Designing a minibinder for a fungal GTP-binding protein

The target is a GTP-binding protein from Agaricomycetes.

Target sequence: MAANYSSTQSSSPLNQRPKLNVHRSSSDSVARTKILLLGLRRAGKTSIQQVLFNNLPPKQTFYLETTMRIVKHHVDTVIPLEIWDCPANTTVESLGAPLSQFSTIIFVIDIRDLYNQPISKLVEFIVASYSENPDISLEVFVHKAEKLQEDDKIENFRQIHERVSDRLLDMSPEYEQMQLNFHLTSVYDHSLHEAFSRVLHKLIESLPYLEELLNVFCAVRPDQ

Starting binder: SKYTLEELLEILKKQKSYMDKQIKKAEESGGDSSPYYFFVINLKDFYDAIKDLIKLLEKLIKEQ

Predicted structure:
Amino acid sequence: MAANYSSTQSSSPLNQRPKLNVHRSSSDSVARTKILLLGLRRAGKTSIQQVLFNNLPPKQTFYLETTMRIVKHHVDTVIPLEIWDCPANTTVESLGAPLSQFSTIIFVIDIRDLYNQPISKLVEFIVASYSENPDISLEVFVHKAEKLQEDDKIENFRQIHERVSDRLLDMSPEYEQMQLNFHLTSVYDHSLHEAFSRVLHKLIESLPYLEELLNVFCAVRPDQ
Amino acid sequence: SKYTLEELLEILKKQKSYMDKQIKKAEESGGDSSPYYFFVINLKDFYDAIKDLIKLLEKLIKEQ
């Protein structure tokens, strides 16, 4: 399994274009791209969404309430998004929607949490989503990096990556071909915004209206 | 086609507006050191393309 896990890592020019699963809302002329936001209790999912999109100062994330049901956020970035902030107890079965509807899964793991539970839950969603849509973007935010000193950050990040990869390979050799992107993140520095901007960059490459813009250019070519 | 020229223009203007807002937030919070600047720098090629496409679409709409 090949996975990217460096904040300074440049993407290879050999990337494949993912096929976007786009669902139009009744109120927009452009369908919103669906992103699934998952993680266990206290991994920091809701604080990530609030810091990125609602300018919540990191100090104020202490006061955020635990998410008790799925909350669907409409966010107008460079791509119109629908972000599903899911409770910690959400399972593939309880989600209430097919995973094929989502273009991206962001799974948040607390960097200090090296136990089996978060990795097992992540693997469950990875396998289920890959079965429904092999082109889905799988993004792991190894979060709360500010809680560890540099050497411990590097080691825990590596261990989380290795345990996910090992678990997937134990299930089937075919999962070696999956591309999982691992990001080391914190709300207290630029790393969270950098990680999310890379998620957006990947989604932009597959936007459906890019084809339409190309059709417009072709329609006005001089040889027509 | 699934989109009119006017619809495409409106989509691109909204996208540009988001990027403009991130640049302003970055300027207000530390410039090139701001976390908001990473939205802009990692998406710079798309931002530049959006600006050029807006100009093109405005010209095409005017010439209809």
């Amino acid at each position: 399994m090949a996975a990217n896990y460096s904040s300074t890592q440049s993407s290879s020019p050999l990337n494949q274009r993912p096929k976007l699963n786009v669902h139009r809302s009744s109120s927009d002329s452009v369908a919103r791209t669906k992103i699934l936001l998952l993680g266990l209790r206290r991994a920091g999912k809701t604080s990530i969404q609030q810091v990125l999109f609602n300018n919540l100062p990191p100090k104020q994330t202490f006061y955020l309430e635990t998410t008790m049901r799925i909350v669907k956020h409409h966010v107008d970035t460079v791509i119109p998004l629908e972000i599903w902030d899911c409770p910690a107890n959400t399972t593939v079965e309880s989600l209430g929607a097919p995973l094929s509807q989502f273009s991206t899964i962001i799974f948040v793991i607390d960097i200090r949490d090296l136990y089996n539970q978060p990795i097992s839950k992540l693997v469950e969603f990875i396998v289920a989503s890959y079965s429904e849509n092999p082109d889905i973007s799988l993004e792991v935010f190894v979060h709360k990096a500010e809680k560890l000193q540099e050497d411990d950050k590097i080691e825990n990040f590596r261990q989380i990556h290795e345990r996910v990869s090992d678990r997937l390979l134990d299930m089937s050799p075919e999962y070696e071909q999956m591309q999982l992107n691992f990001h080391l993140t914190s709300v207290y520095d630029h790393s969270l915004h950098e990680a999310f901007s890379r998620v957006l960059h990947k989604l932009i490459e597959s936007l459906p209206y890019l084809e339409e813009l190309l059709n417009v250019f072709c329609a006005v070519r001089p040889d027509q | 086609s699934k989109y009119t020229l006017e619809e495409l223009l409106e989509i691109l203007k909204k996208q540009k507006s988001y990027m403009d807002k991130q640049i302003k937030k970055a300027e207000e919070s530390g410039g090139d050191s701001s976390p908001y600047y990473f939205f802009v720098i990692n998406l710079k090629d798309f931002y530049d393309a959006i600006k050029d496409l807006i100009k093109l679409l405005e010209k095409l709409i005017k010439e209809q």

Every structure and outcome here is a computed prediction, and none rests on a binding measurement.

Step 1. What does F38M + N42T + F46Y + L56A do in the binder's second helix?

Result: The modelled interaction gets weaker, and the starting binder remains the parent sequence. Originally, binder Phe38 rests on target His190 and Glu194, Asn42 hydrogen-bonds to target Ser197, and Phe46 lies against target Val78 and Ile204. The variant cannot be placed reliably, so the cause is unclear.

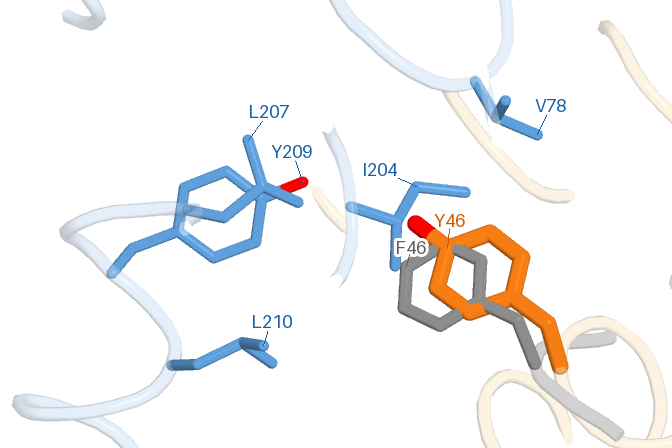
F46Y near target Val78 and Ile204, with the variant overlaid on the earlier pose, the old side chain gray, the new one orange and the target's residues blue. These views use one predicted model apiece and draw its polar contacts as dashes; the text goes by what most predictions agree on, which may be fewer bonds.

Step 2. How does Q22F + L43F fare, with a swap in each helix?

Result: The modelled interaction gets stronger, and both swaps enter the parent sequence. Binder Phe22 reaches target Thr77, where glutamine had no stable partner. Binder Phe43 keeps leucine's contacts with target Leu200 and His201 and adds Val78, Ser197 and Ile204. Fuller coverage of this largely nonpolar patch probably helps, although the binder shifts and its Asn42 loses the bond to target Ser197.

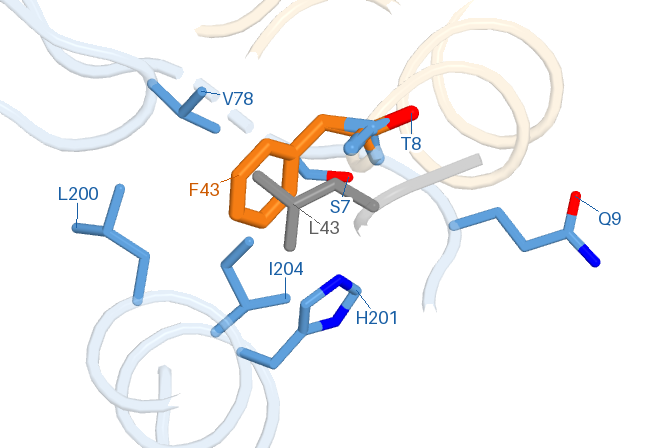
L43F beside target Val78, Leu200, His201 and Ile204.

Step 3. What follows from K14E + F43P + F46R + L60W?

Result: The modelled interaction gets much weaker, and the swaps are dropped. No dependable pose emerges. Proline tends to disrupt helices, and arginine brings charge where binder Phe46 met oily target Val78 and Ile204. Either could be responsible.

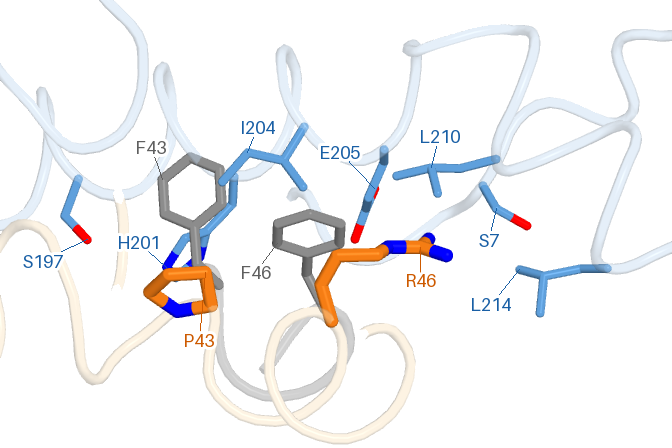
F43P and F46R near target Ser197, His201 and Ile204.

Step 4. Does I11D + I41Q make a difference?

Result: The modelled interaction is essentially unchanged, so the parent sequence stands. The pose moves, but binder Asp11 touches target Tyr209 as isoleucine did. Binder position 41 has no lasting contact either way. Neither site seems to require isoleucine.

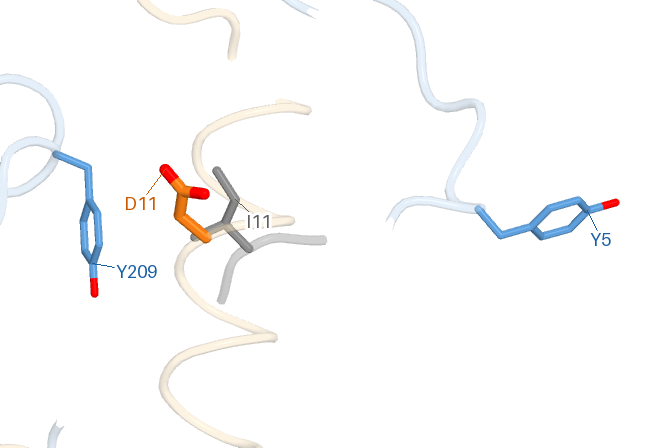
I11D next to target Tyr209.

Step 5. What happens with M19Q + F38V?

Result: This pair makes the modelled interaction stronger and is carried forward. Binder Gln19 takes over methionine's contact with target Val78. The smaller binder Val38 retains target His193 and Glu194 and adds His190, while binder Asn42 now hydrogen-bonds to target Glu194 and Ser197. Less bulk may let the second helix settle against these polar residues, though neither swap is tested alone.

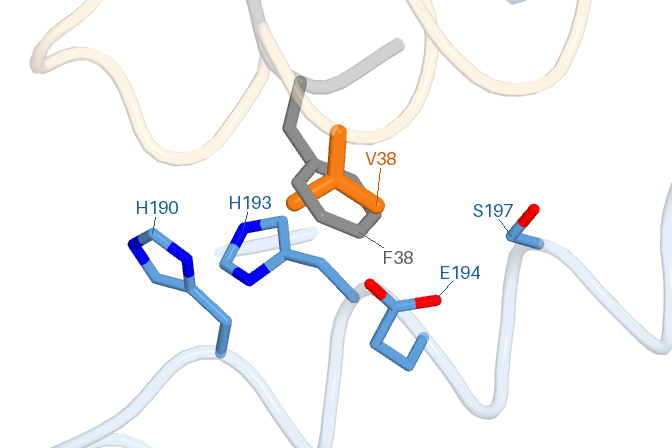
F38V facing target His190, His193, Glu194 and Ser197.

Step 6. How does the first helix take L12K + F22M?

Result: The modelled interaction becomes far weaker, and neither swap is kept. Binder Leu12 lay against target Tyr209 and Leu213, whereas lysine forms a salt bridge with target Glu212. Binder Met22 loses the contact with target Thr77, and the pose changes. The new charge pair apparently cannot repay the lost packing.

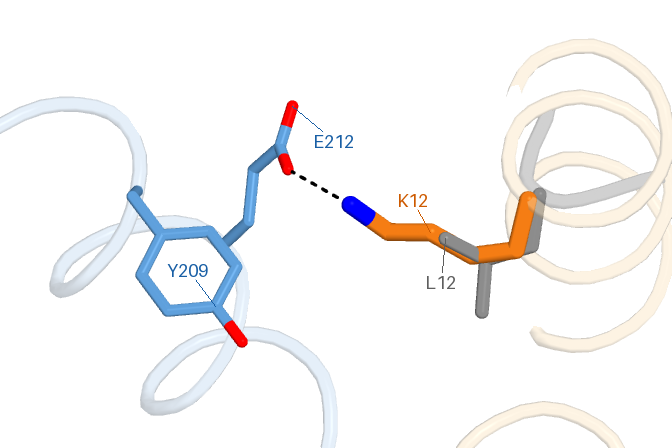
L12K near target Tyr209 and Glu212, with the old binder overlaid on the new pose.

Step 7. Where does K2A + L5V + Q19H + F46Y lead?

Result: To a weaker modelled interaction, so the parent sequence stays. Shortening binder Leu5 to valine loses target Val216. Binder His19 still meets target Val78, and Tyr46 still meets target Val78 and Ile204. Tyrosine's hydroxyl may suit that nonpolar spot poorly, but its effect cannot be separated from the others.

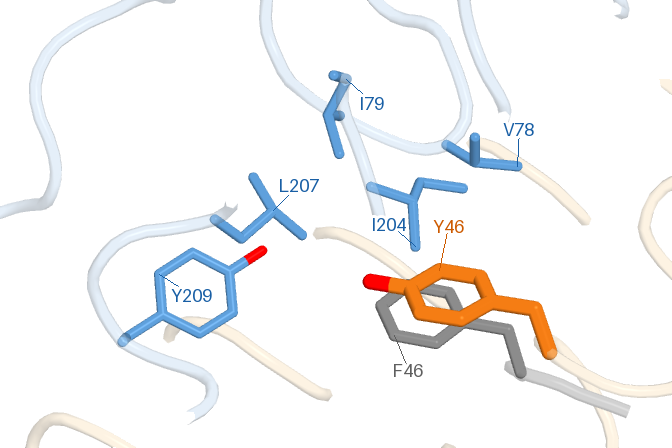
F46Y among target Val78, Ile204 and Leu207.

Step 8. What is the effect of K2R + L12S + K25Y + L60Y?

Result: The modelled interaction gets weaker, and the set is discarded. Binder Ser12 only grazes target Leu213, and Tyr60 lacks leucine's contact with target Val220. In the shifted pose, binder Arg2 gains a backbone hydrogen bond with target Glu212, while Tyr25 finds no regular partner. Lost hydrophobic contact is again a plausible cause.

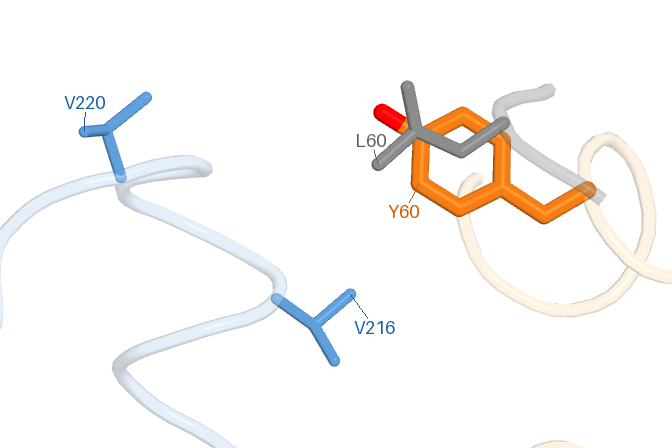
L60Y near target Val216 and Val220.

Step 9. What comes of E10K + Y18G + D32E + A49L?

Result: The modelled interaction gets much stronger, and all these swaps join the parent sequence. In the first helix, binder Lys10 newly reaches target Val30. Binder Tyr18 had leaned on target Pro80, while glycine just skims target Asp76, Thr77 and Val78. Binder Lys14 now touches Pro80 and forms a salt bridge with Asp76, despite the nearby positive charge of target Arg32. Removing the ring may make room for this arrangement. Binder Glu32 and Leu49 make no sustained contact, though indirect contributions remain possible.

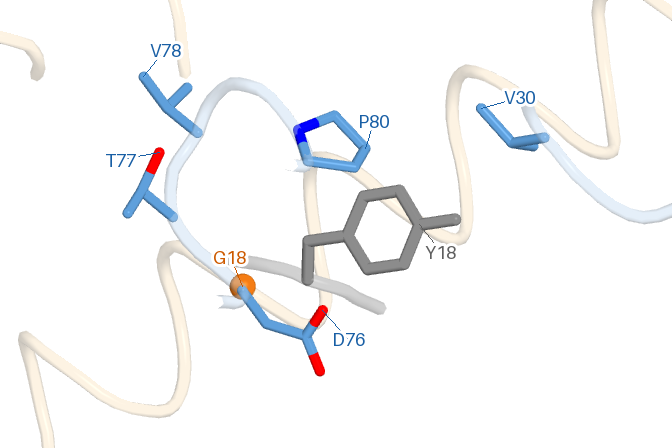
Y18G opposite target Asp76, Thr77, Val78 and Pro80.

Step 10. How does F22L + L60F compare?

Result: The modelled interaction holds about level, and the parent sequence is retained. Binder Leu22 keeps target Thr77 but loses Phe53, which phenylalanine had come to touch. Binder Phe60 meets target Val220 as leucine did. Both sites appear to tolerate this exchange of hydrophobic side chains.

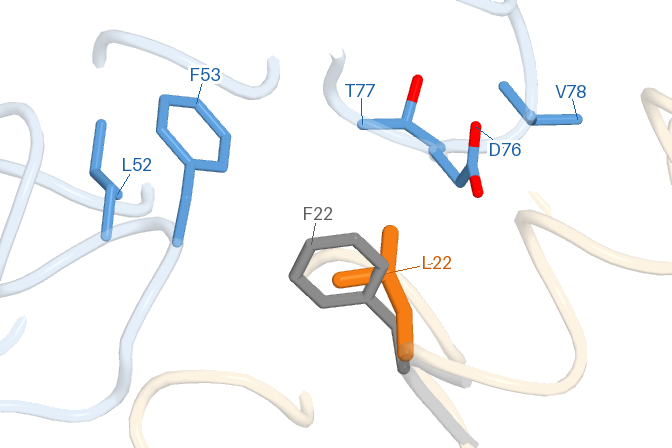
F22L near target Phe53 and Thr77.

Step 11. What does G18D + F43N bring?

Result: A far weaker modelled interaction, and the pair is set aside. The variant has no trustworthy pose. Asparagine is a small, polar replacement for the binder ring that spanned target Val78, Leu200 and Ile204. Binder Asp18 could also be repelled by target Asp76.

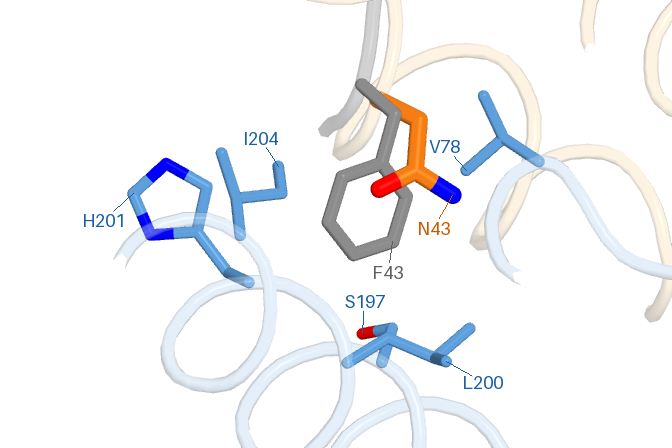
F43N with target Val78, Ser197, Leu200, His201 and Ile204.

Step 12. Does D20E + L53A alter the picture?

Result: There is little change in the modelled interaction, and neither swap is adopted. Binder position 20 stays out of regular contact. Binder Ala53 keeps target Phe217 but loses Leu213, suggesting that a large side chain is optional here.

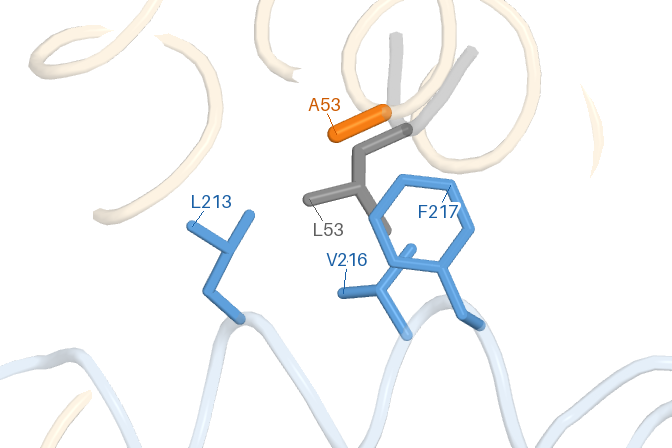
L53A beside target Leu213 and Phe217.

Step 13. How does G18Y + F22Q + S34N + Y36Q turn out?

Result: The modelled interaction gets weaker, leaving the parent sequence in place. Binder Tyr18 now lies on target Asp76 and Pro80, and binder Lys14 loses its salt bridge, consistent with crowding. Binder Gln22 loses target Phe53. At binder position 36, tyrosine's hydrogen bonds to target Asn55 and the Val51 backbone give way to glutamine's with target His193 and the Leu52 backbone. Any of these could contribute.

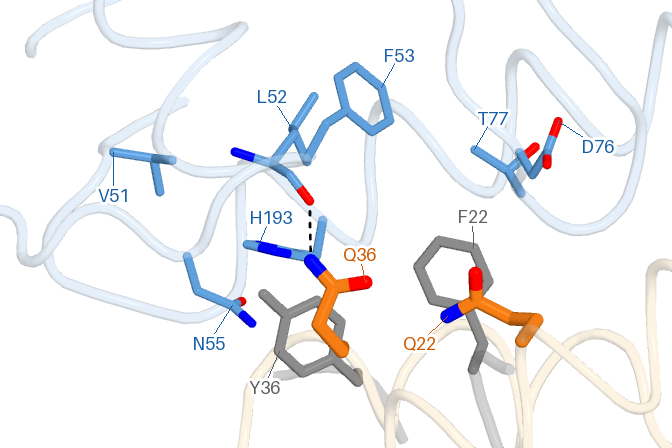
Y36Q and F22Q near target Val51, Leu52, Phe53, Asn55, Thr77 and His193.

Step 14. What happens under G18F + N42G?

Result: The modelled interaction gets a great deal weaker, and the swaps are rejected. Binder Phe18 occupies target Asp76 and Pro80, the pose moves, and binder Lys10 leaves target Val30. Glycine at binder position 42 removes the hydrogen bond to target Ser197 and may also loosen the second helix.

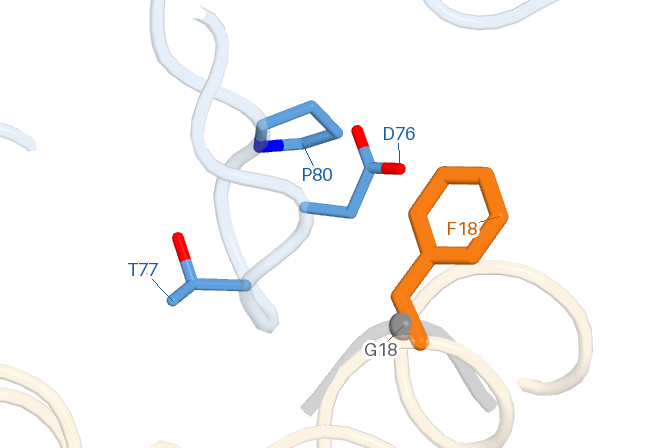
G18F against target Asp76, Thr77 and Pro80, with the old binder overlaid on the new pose.

Step 15. What does S1V + Q15E + V38I + F46L do?

Result: These swaps leave the modelled interaction much weaker and are not kept. Binder Val1 loses serine's hydrogen bond to target Glu212. Binder Glu15 still bonds to target Tyr209 but no longer to the Val78 backbone, probably because a carboxylate cannot donate a hydrogen bond as glutamine's amide can. Binder Ile38 trades target Glu194 for Ser197, and Leu46 keeps target Val78 and Ile204 while adding Leu207. The missing hydrogen bonds are reasonable suspects.

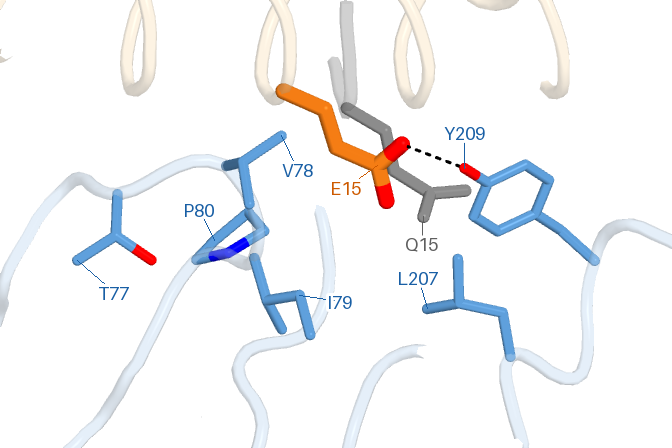
Q15E near target Val78, Pro80 and Tyr209.

Step 16. How does D20E + L56I perform?

Result: The modelled interaction stays roughly the same, and the parent sequence is unchanged. Binder Glu20 again has no steady partner. Binder Ile56 covers target Phe217 and Val220 just as leucine did, as might be expected of such similar side chains.

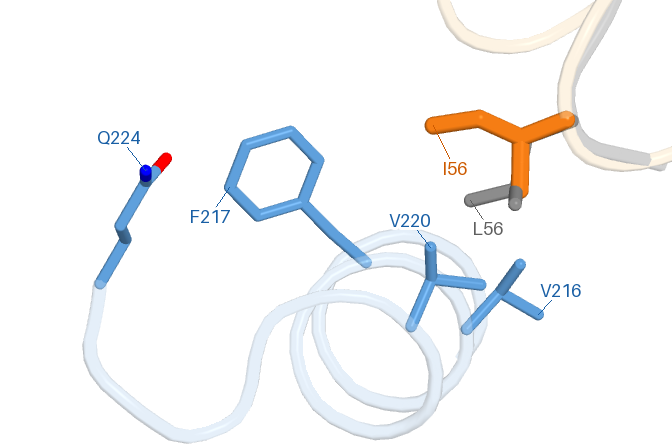
L56I against target Phe217 and Val220.

Step 17. What follows from S34H + Y36L + F39V + K59Q?

Result: The modelled interaction gets far weaker, and the set is dropped. Binder Leu36 cannot make tyrosine's hydrogen bonds to target Val51 and Asn55. Binder Val39 retains target His193 but loses Phe196, Ser197 and Leu200. Binder positions 34 and 59 have little or no contact before or after, so losing the aromatic rings is the likelier explanation.

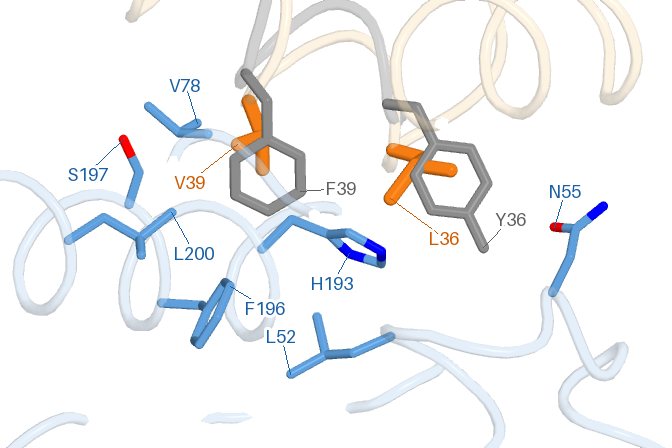
F39V and Y36L near target Asn55, His193, Phe196, Ser197 and Leu200.

The best design comes from step 9, and its modelled interaction is much stronger than the starting binder's. It carries E10K + Y18G + M19Q + Q22F + D32E + F38V + L43F + A49L.

Final binder: SKYTLEELLKILKKQKSGQDKFIKKAEESGGESSPYYVFVINFKDFYDLIKDLIKLLEKLIKEQ

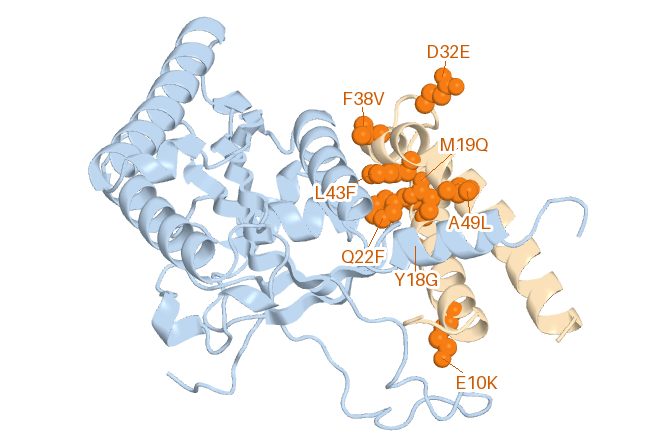
The whole final complex, with the target pale blue, the binder pale orange and side chains that differ from the start shown as orange spheres.

The predictions favor an aromatic core on the binder's second helix, with Phe39, Phe43 and Phe46 covering target Val78, Phe196, Leu200 and Ile204. Beside it they favor hydrogen bonds from binder Tyr36 and Asn42, and a compact Val38. On the first helix, they favor Leu12 against target Leu213, the Gln15 amide at the target's Val78 backbone, and phenylalanine or leucine at 22. Glycine at binder position 18, with Lys10 and Lys14 nearby, appears to suit the target surface around Val30, Asp76 and Pro80. Nonpolar binder residues at 53, 56 and 60 cover target Phe217 and Val220, with some freedom in shape.

The predictions argue against proline, charge or smaller side chains in the aromatic core, polar residues at binder position 12, and rings or aspartate at 18. Because swaps always come in groups, each of these preferences is an inference.